The target is a DUF3467 domain-containing protein from Eisenbacteria bacterium.

Target sequence: MSLLGRDAGGEGTPQGPPPGAPGPAPHQVKVELGEKEAEGIYSNLVLLTHSPSEFLFDFARILPGVPKAKVYARIIMTPQNAKGLLGVLQKNLEAYEKKHGKVPAHGDFPPHRDIGFK

Starting minibinder: DEEKEELIEIFANFLEEAFEEYLKRYPGLNLEDLYFSAEDFDERFSSEELEKAMEKAKDFVEEELKNQ

Computed backbone of the complex, before any changes:
Amino acid sequence: MSLLGRDAGGEGTPQGPPPGAPGPAPHQVKVELGEKEAEGIYSNLVLLTHSPSEFLFDFARILPGVPKAKVYARIIMTPQNAKGLLGVLQKNLEAYEKKHGKVPAHGDFPPHRDIGFK
Amino acid sequence: DEEKEELIEIFANFLEEAFEEYLKRYPGLNLEDLYFSAEDFDERFSSEELEKAMEKAKDFVEEELKNQ
């Protein structure tokens, strides 16, 4: 299945704006995603801290052969939004495990405590 | 062994730099409120090794605070 039959016509596949491009709908907030943001960021390390007014998430990665780790995204949210994120993540993980099997975690063996205590 | 030691040192150095920046951003920050999630981020590290690096970084920052 190659493009051979279609390329012979001289007119390629039309590549104008997608016919289903989103338009505003009632009660819908318009969401834009830049090309750079659409690529996404791989992270295998998250640092968290907070102040009375905000939670700060630093998404970083550390890789073999790369001499320095770097923060690639910093996300700041209110404590209320951080609590909401925790709930949404938990529900999503539960749904994932229902379909794909249990994800190993700290609590698969004797529970680990968070390591940020004094 | 040598590769693991190098990676844990990179991790420790990263934590030190991050914690210093956090203290500049939040001058009243309590070091007990510094958390990370990196358990099993690389199969070559145990949770204990990562915790050790975190404690090293906290010790470094505490020493910096004494010099203020």
């Amino acid at each position: 299945m190659s493009l051979l039959g279609r390329d012979a016509g001289g007119e390629g596949t039309p590549q104008g704006p997608p016919p289903g491009a989103p338009g505003p709908a009632p009660h819908q907030v318009k969401v834009e995603l830049g090309e750079k943001e659409a690529e996404g960021i791989y992270s295998n390390l998250v640092l968290l801290t907070h102040s009375p007014s905000e939670f700060l998430f630093d998404f970083a990665r550390i890789l073999p052969g790369v001499p320095k780790a770097k923060v690639y995204a910093r996300i700041i949210m209110t404590p209320q939004n951080a609590k909401g994120l925790l709930g949404v993540l938990q529900k999503n993980l539960e749904a994932y495990e229902k379909k794909h099997g249990k994800v190993p975690a700290h609590g698969d063996f004797p529970p680990h405590r968070d390591i940020g205590f004094k | 062994d040598e590769e693991k030691e190098e990676l844990i040192e990179i991790f420790a150095n990263f934590l030190e730099e991050a914690f210093e920046e956090y203290l500049k951003r939040y001058p009243g920050l309590n070091l007990e409120d510094l958390y990370f999630s990196a358990e099993d981020f690389d199969e070559r590290f145990s949770s204990e090794e990562l915790e050790k690096a975190m404690e090293k970084a906290k010790d470094f920052v505490e020493e910096e605070l004494k010099n203020q």

All structures and binding outcomes here are computed predictions rather than measurements.

## E39D

Binder Glu39, in a loop, packs against the target's His106 and hydrogen-bonds to it. Shortening it to aspartate appears neutral for predicted binding, and the starting sequence remains the working design. Asp39 only grazes target Asn44 and the pose shifts, which suggests the His106 contact is dispensable here.

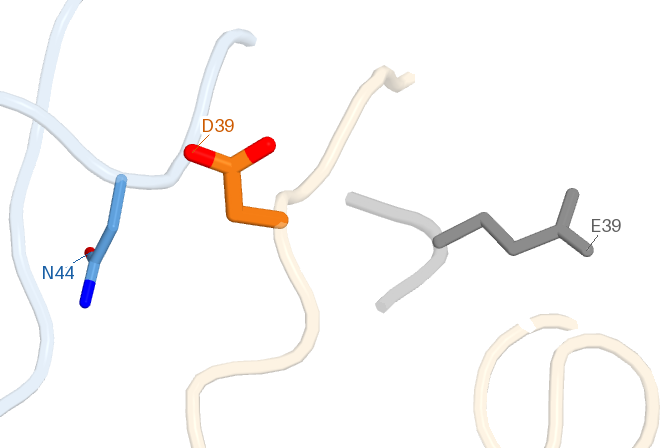
E39D near target Asn44, with the old binder laid onto the new pose; in close-ups the old side chain is gray, the new one orange and target residues blue. In every panel, a dashed line is a polar contact in that particular model; a bond that most other predictions lack is treated as absent in the text.

## A18R

Ala18, on the binder's first helix, just reaches target Leu47. Arginine here raises predicted affinity and enters the working design. Arg18 packs against Leu47, probably gaining enough from its long aliphatic stem to offset the like charge of target Arg74 nearby.

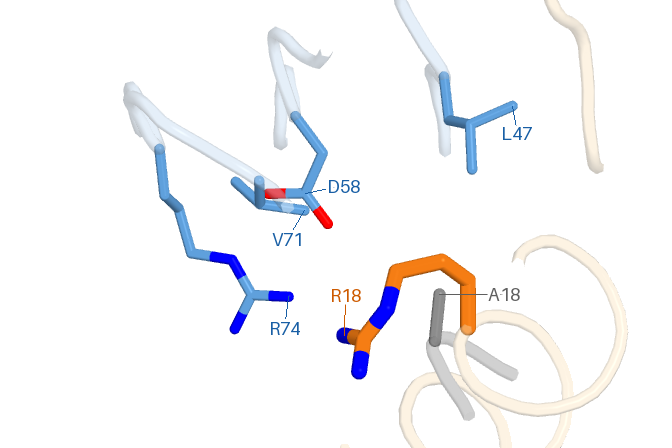
A18R with target Leu47, Asp58, Val71 and Arg74.

## I10Q/E51S

The binder's first-helix Ile10 rests on target Pro67 and Lys68, while its second-helix Glu51 has no persistent contact. In the model the pair disfavors binding, so it is dropped. Gln10 moves to target Ile62 and hydrogen-bonds to the Val66 backbone; Ser51 stays clear of the target. Lost hydrophobic packing on the loop is the likelier cause, though neither substitution is tested alone.

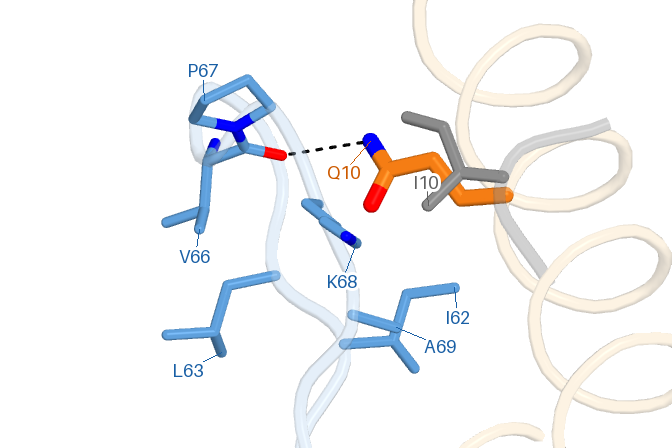
I10Q with target Ile62, Leu63 and Val66 through Ala69.

## Y35H

Tyr35, on the binder's strand, makes a backbone hydrogen bond with the backbone of target Leu48. Histidine is predicted to be unfavorable, and tyrosine stays. The mutant cannot be placed reliably on the target, so contacts offer no explanation.

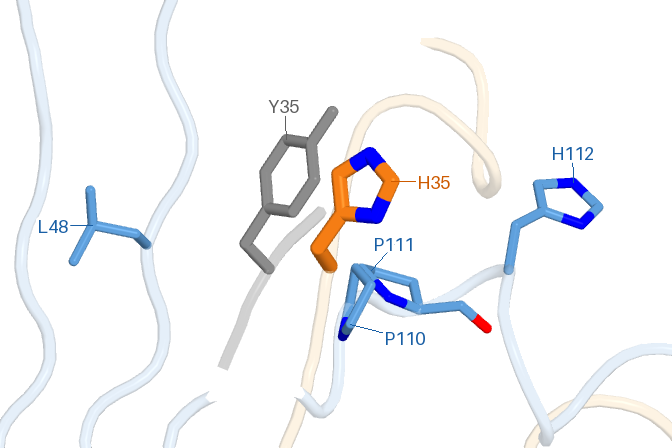
Y35H laid onto the earlier design's pose, with target Leu48, Pro110, Pro111 and His112.

## Y22W

Binder Tyr22, on the first helix, lies across target Leu47, Thr49, Leu56 and Asp58, hydrogen-bonding to the last. Tryptophan appears to compromise predicted binding and is set aside. No trustworthy pose emerges; plausibly the indole is too bulky and cannot replace the hydroxyl's bond.

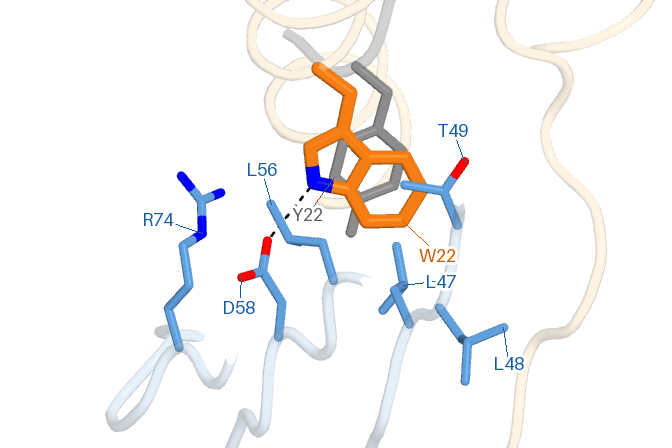
Y22W with target Leu47, Leu48, Thr49, Leu56, Asp58 and Arg74.

## L29P

Leu29, in the loop after the binder's first helix, brushes target Thr49 and His50. Proline lowers computed affinity and is not kept. The binding mode becomes uncertain, perhaps because proline restricts the loop leading into the strand.

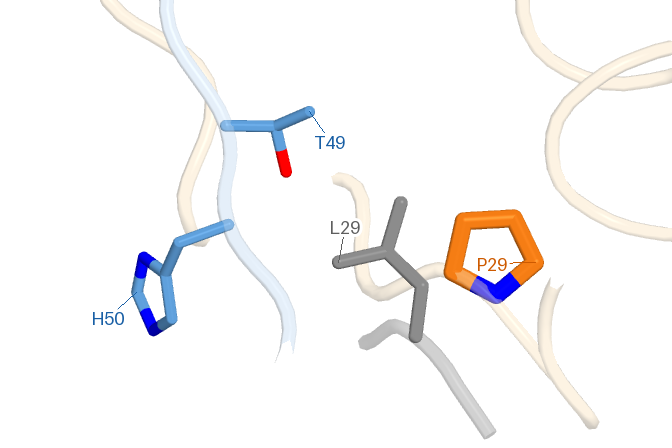
L29P laid onto the earlier design's pose, with target Thr49 and His50.

## A38M/D59E

Ala38 on the binder's strand contacts target Leu45, while Asp59 on its second helix makes no lasting contact. The pair is modelled as binding-neutral, leaving the working design unchanged. Met38 also reaches target Ile115, and Glu59 remains off the interface. Binder Leu7 and Ile10 gain target Ile62 as binder Phe11 loses it, so packing seems mostly redistributed.

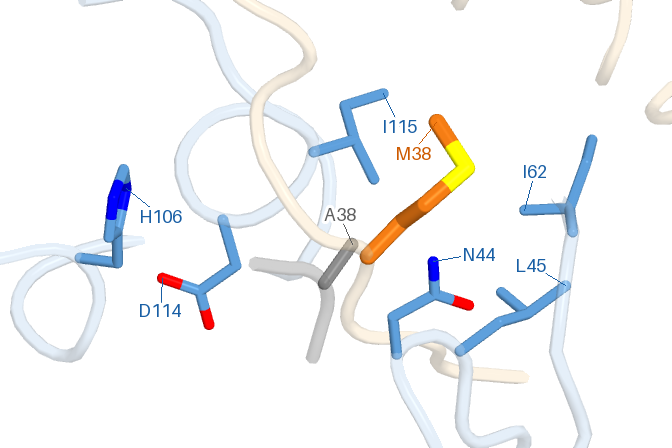
A38M with target Asn44, Leu45, Ile62, His106, Asp114 and Ile115.

## R44W/E51R

Binder loop residue Arg44 skims target Pro64, and binder Glu51 has no stable partner. These substitutions have essentially no predicted effect, and neither is retained. Trp44 covers target Ile62 and Pro64, while Arg51 finds nothing. Binder Leu15 loses target Leu47, which may cancel the gain.

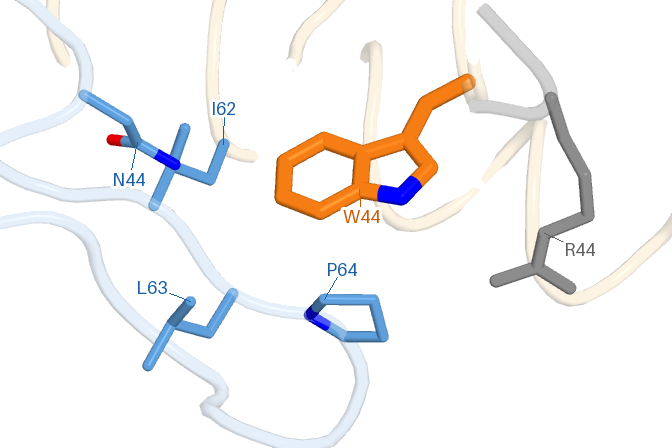
R44W with target Asn44, Ile62, Leu63 and Pro64.

## L34V

Leu34, just before the binder's strand, sits against target Thr49. Valine appears to boost predicted binding and joins Arg18 in the working design. Val34 touches target Leu48 and Thr49 only lightly, so added contact is an unlikely explanation. Its β-branched side chain may favor the extended backbone needed for strand pairing.

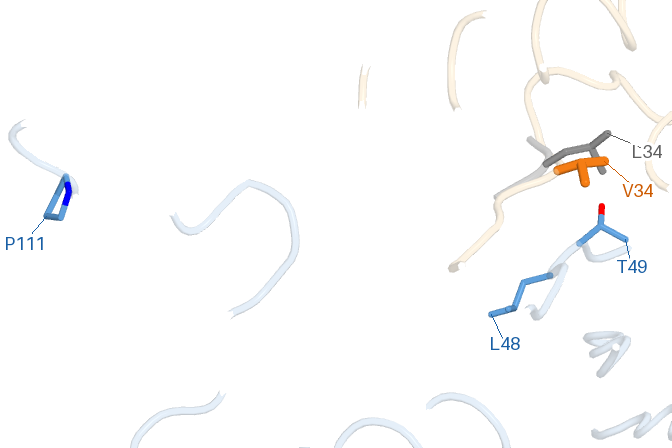
L34V with target Leu48, Thr49 and Pro111.

## E3F/R25E

On the binder's first helix, Glu3 grazes target Pro64, while Arg25 forms a salt bridge with target Glu54 and packs on Leu56, close to Arg74. The double substitution lowers expected affinity and is discarded. Phe3 packs on Pro64 and Glu25 pairs with Arg74, but the Glu54 bridge is gone, and binder Tyr26 loses its packing on target Thr49 and Glu54. Disturbing that cluster probably costs more than the new contacts return, although the two substitutions cannot be separated.

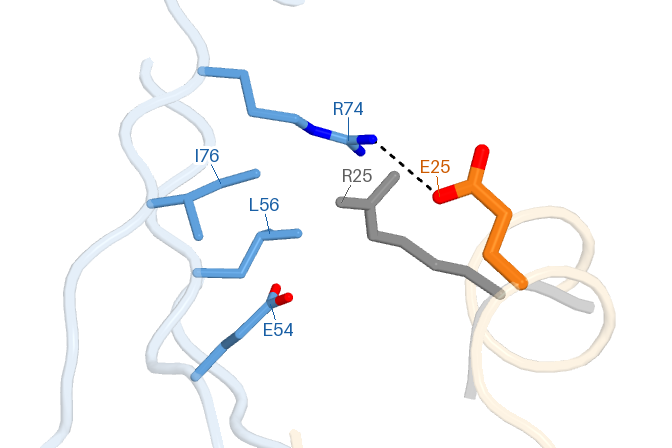
R25E with target Glu54, Leu56, Arg74 and Ile76.

## Y35H beside Val34

Binder Tyr35, the backbone partner of target Leu48, is again replaced by histidine, now with valine next door. This time the substitution favors binding in the model and is carried forward. His35 keeps the backbone bond, while binder Ile10 gains target Ile62 and binder Glu39 gains target Asn44. The two histidine mutants differ only at position 34, so Val34 may set the strand in a way that suits histidine, though the contacts do not show how.

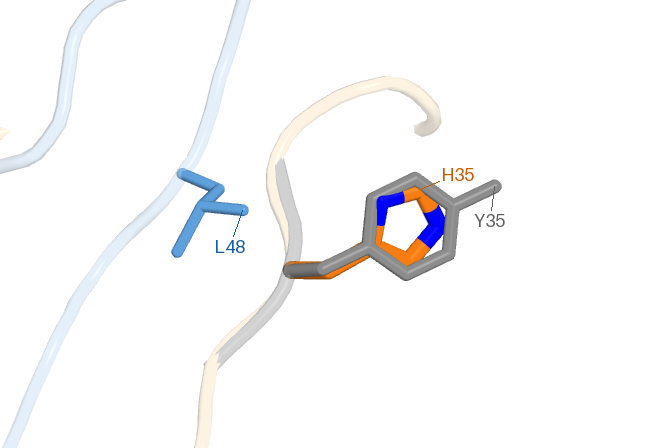
Y35H with target Leu48.

## E39N/K52E

Binder Glu39 now hydrogen-bonds to target Tyr42 and pairs backbones with Asn44; Lys52, on the binder's second helix, has no regular contact. The prediction is for little change, so the working design stands. Asn39 makes only glancing contact with target Asn44 and His106, and Glu52 stays out of the interface. As with aspartate, the polar contacts at position 39 seem to count for little.

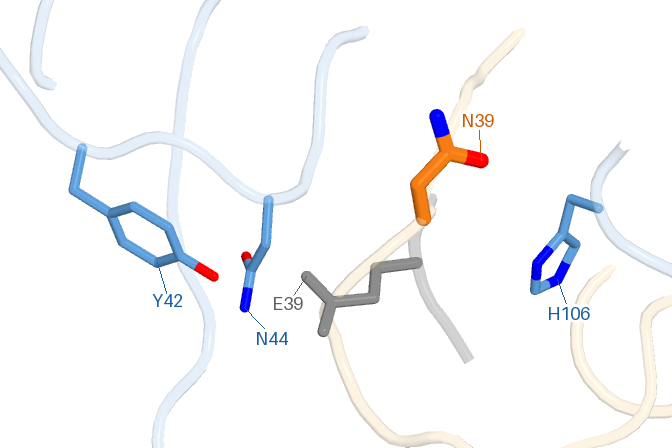
E39N with target Tyr42, Asn44 and His106.

## S37V/D40E

Ser37 on the binder's strand pairs backbones with target Val46, and binder loop residue Asp40 barely reaches target His106. Together the substitutions appear to boost predicted binding greatly, and both enter the working design. Val37 keeps the backbone bond and adds packing on Val46 and His106, while the longer Glu40 lies against His106 and hydrogen-bonds to the target's Gly107 backbone. Binder Phe41 and Phe45 also pick up target Pro64 and Ile62, respectively. The pair probably ties the target's strand and His106 loop to the binder together, but neither can be credited alone.

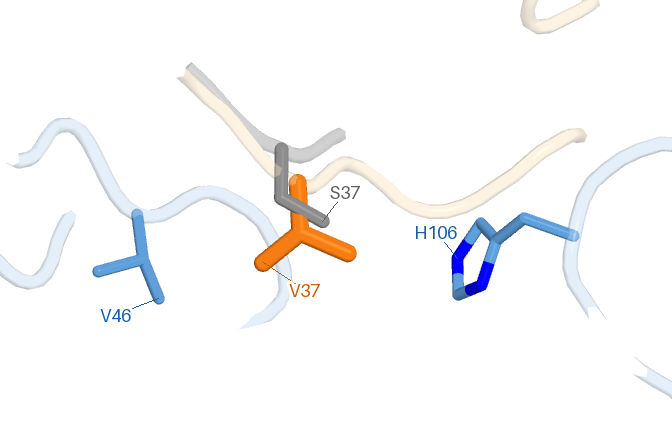
S37V with target Val46 and His106.

## F45M

Phe45, in the loop after the binder's strand, leans on target Ile62. Methionine sharply lowers predicted affinity, and phenylalanine stays. The mutant has no dependable pose; the rigid ring may support the binder's loop as well as the contact.

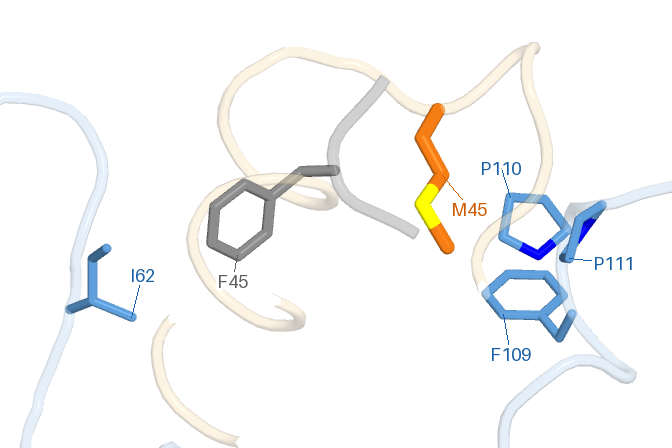
F45M laid onto the earlier design's pose, with target Ile62, Phe109, Pro110 and Pro111.

## F11Y/E40K

The binder's first-helix Phe11 packs against target Leu45, and its Glu40 engages target His106 and the Gly107 backbone. This pair strongly disfavors modelled binding and is dropped. Tyr11 contacts target Leu45 and Ile62, but Lys40 only brushes His106 and Gly107, and binder Val37 comes off target Val46. Either the lost hydrogen bond or a hydroxyl among hydrophobic residues could be responsible.

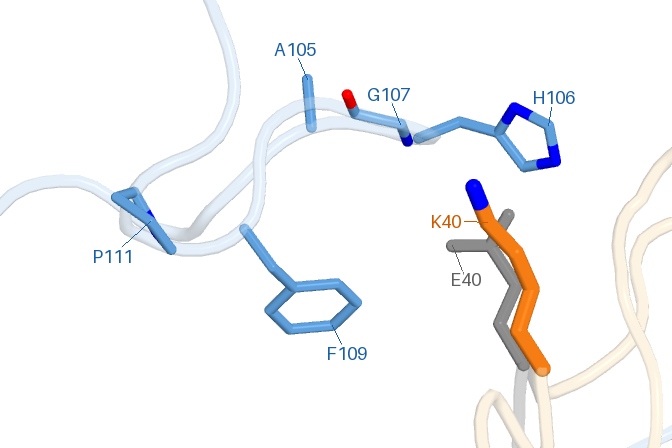
E40K with target Ala105, His106, Gly107, Phe109 and Pro111.

## F14K

Phe14, midway along the binder's first helix, nestles among target Leu45, Leu47, Ala60, Ala69, Lys70 and Val71. Lysine is predicted to be highly unfavorable and is not adopted. Lys14 holds none of these contacts, and binder Leu7 and Ile10 both lose target Ile62. A charged, flexible chain presumably cannot fill this largely hydrophobic site.

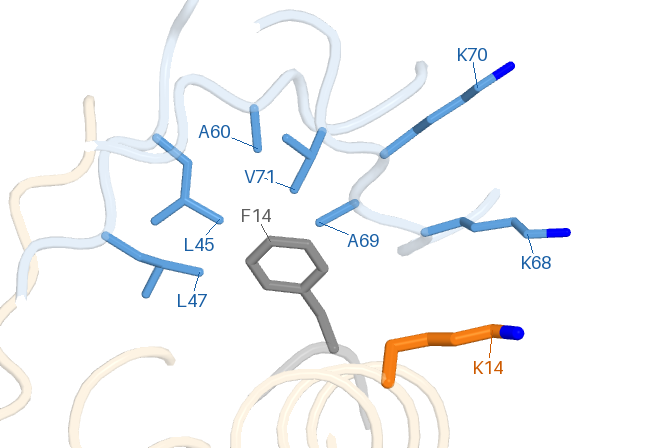
F14K with target Leu45, Leu47, Ala60 and Lys68 through Val71.

## F11L

Binder Phe11, which packs against target Leu45, is now replaced on its own. Leucine appears to compromise predicted binding severely, so the working design is unchanged. Leu11 still touches Leu45, yet binder Val37 loses target Val46 and binder Glu40 loses its bond to target Gly107. Both losses also occur in the mutant carrying Tyr11, suggesting that phenylalanine's exact shape helps position the strand and loop.

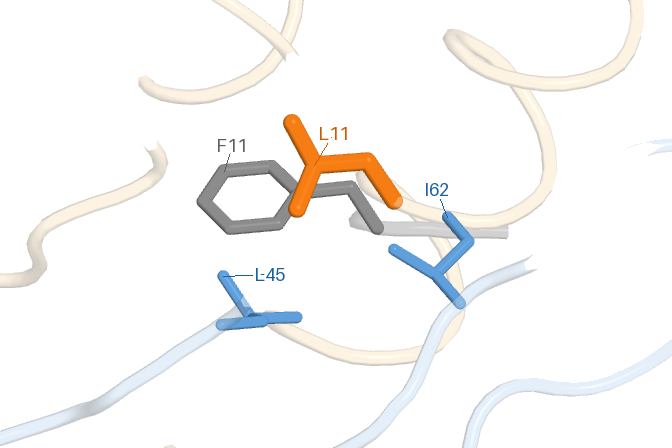
F11L with target Leu45 and Ile62.

## What the target wants

The best design carries A18R/L34V/Y35H/S37V/D40E. It has a confidently modelled interface and is predicted to bind far better than the starting sequence.

Final minibinder: DEEKEELIEIFANFLEERFEEYLKRYPGLNLEDVHFVAEEFDERFSSEELEKAMEKAKDFVEEELKNQ

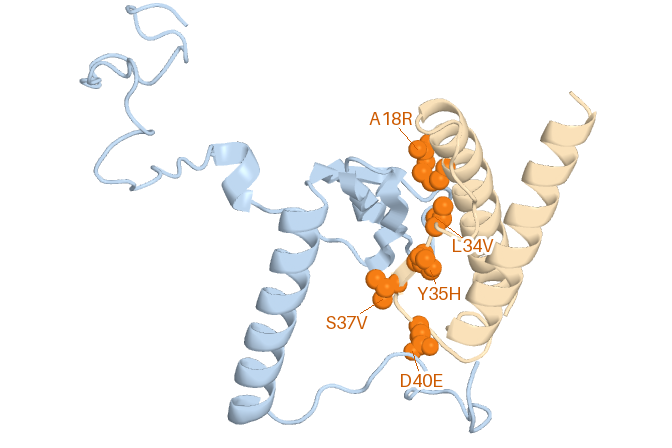
The final complex, target pale blue and binder pale orange, with side chains that differ from the start as orange spheres.

The predictions favor a helix that covers the target's hydrophobic strand surface around Leu45 and Leu47. On the binder, that means phenylalanine at 11 and 14, a long side chain such as arginine at 18, and probably a hydrophobic residue at 10 against the target's Ile62 to Ala69 loop. At the helix's far end they favor keeping binder Tyr22 bonded to target Asp58, with binder Arg25 and Tyr26 at target Glu54.

They also favor a binder strand paired with target Val46 and Leu48, with valine at 34 and, given that valine, histidine at 35. Binder Val37 and Glu40 together engage the target's His106 loop, and binder Phe45 rests on target Ile62.

Binder positions 38, 39, 44, 51, 52 and 59 tolerate some change without predicted gain. The model argues against charge at 14, leucine at 11, tryptophan at 22, proline at 29 and methionine at 45. Charge reversal at 25 or 40 is also suspect, though each is tested only alongside another substitution.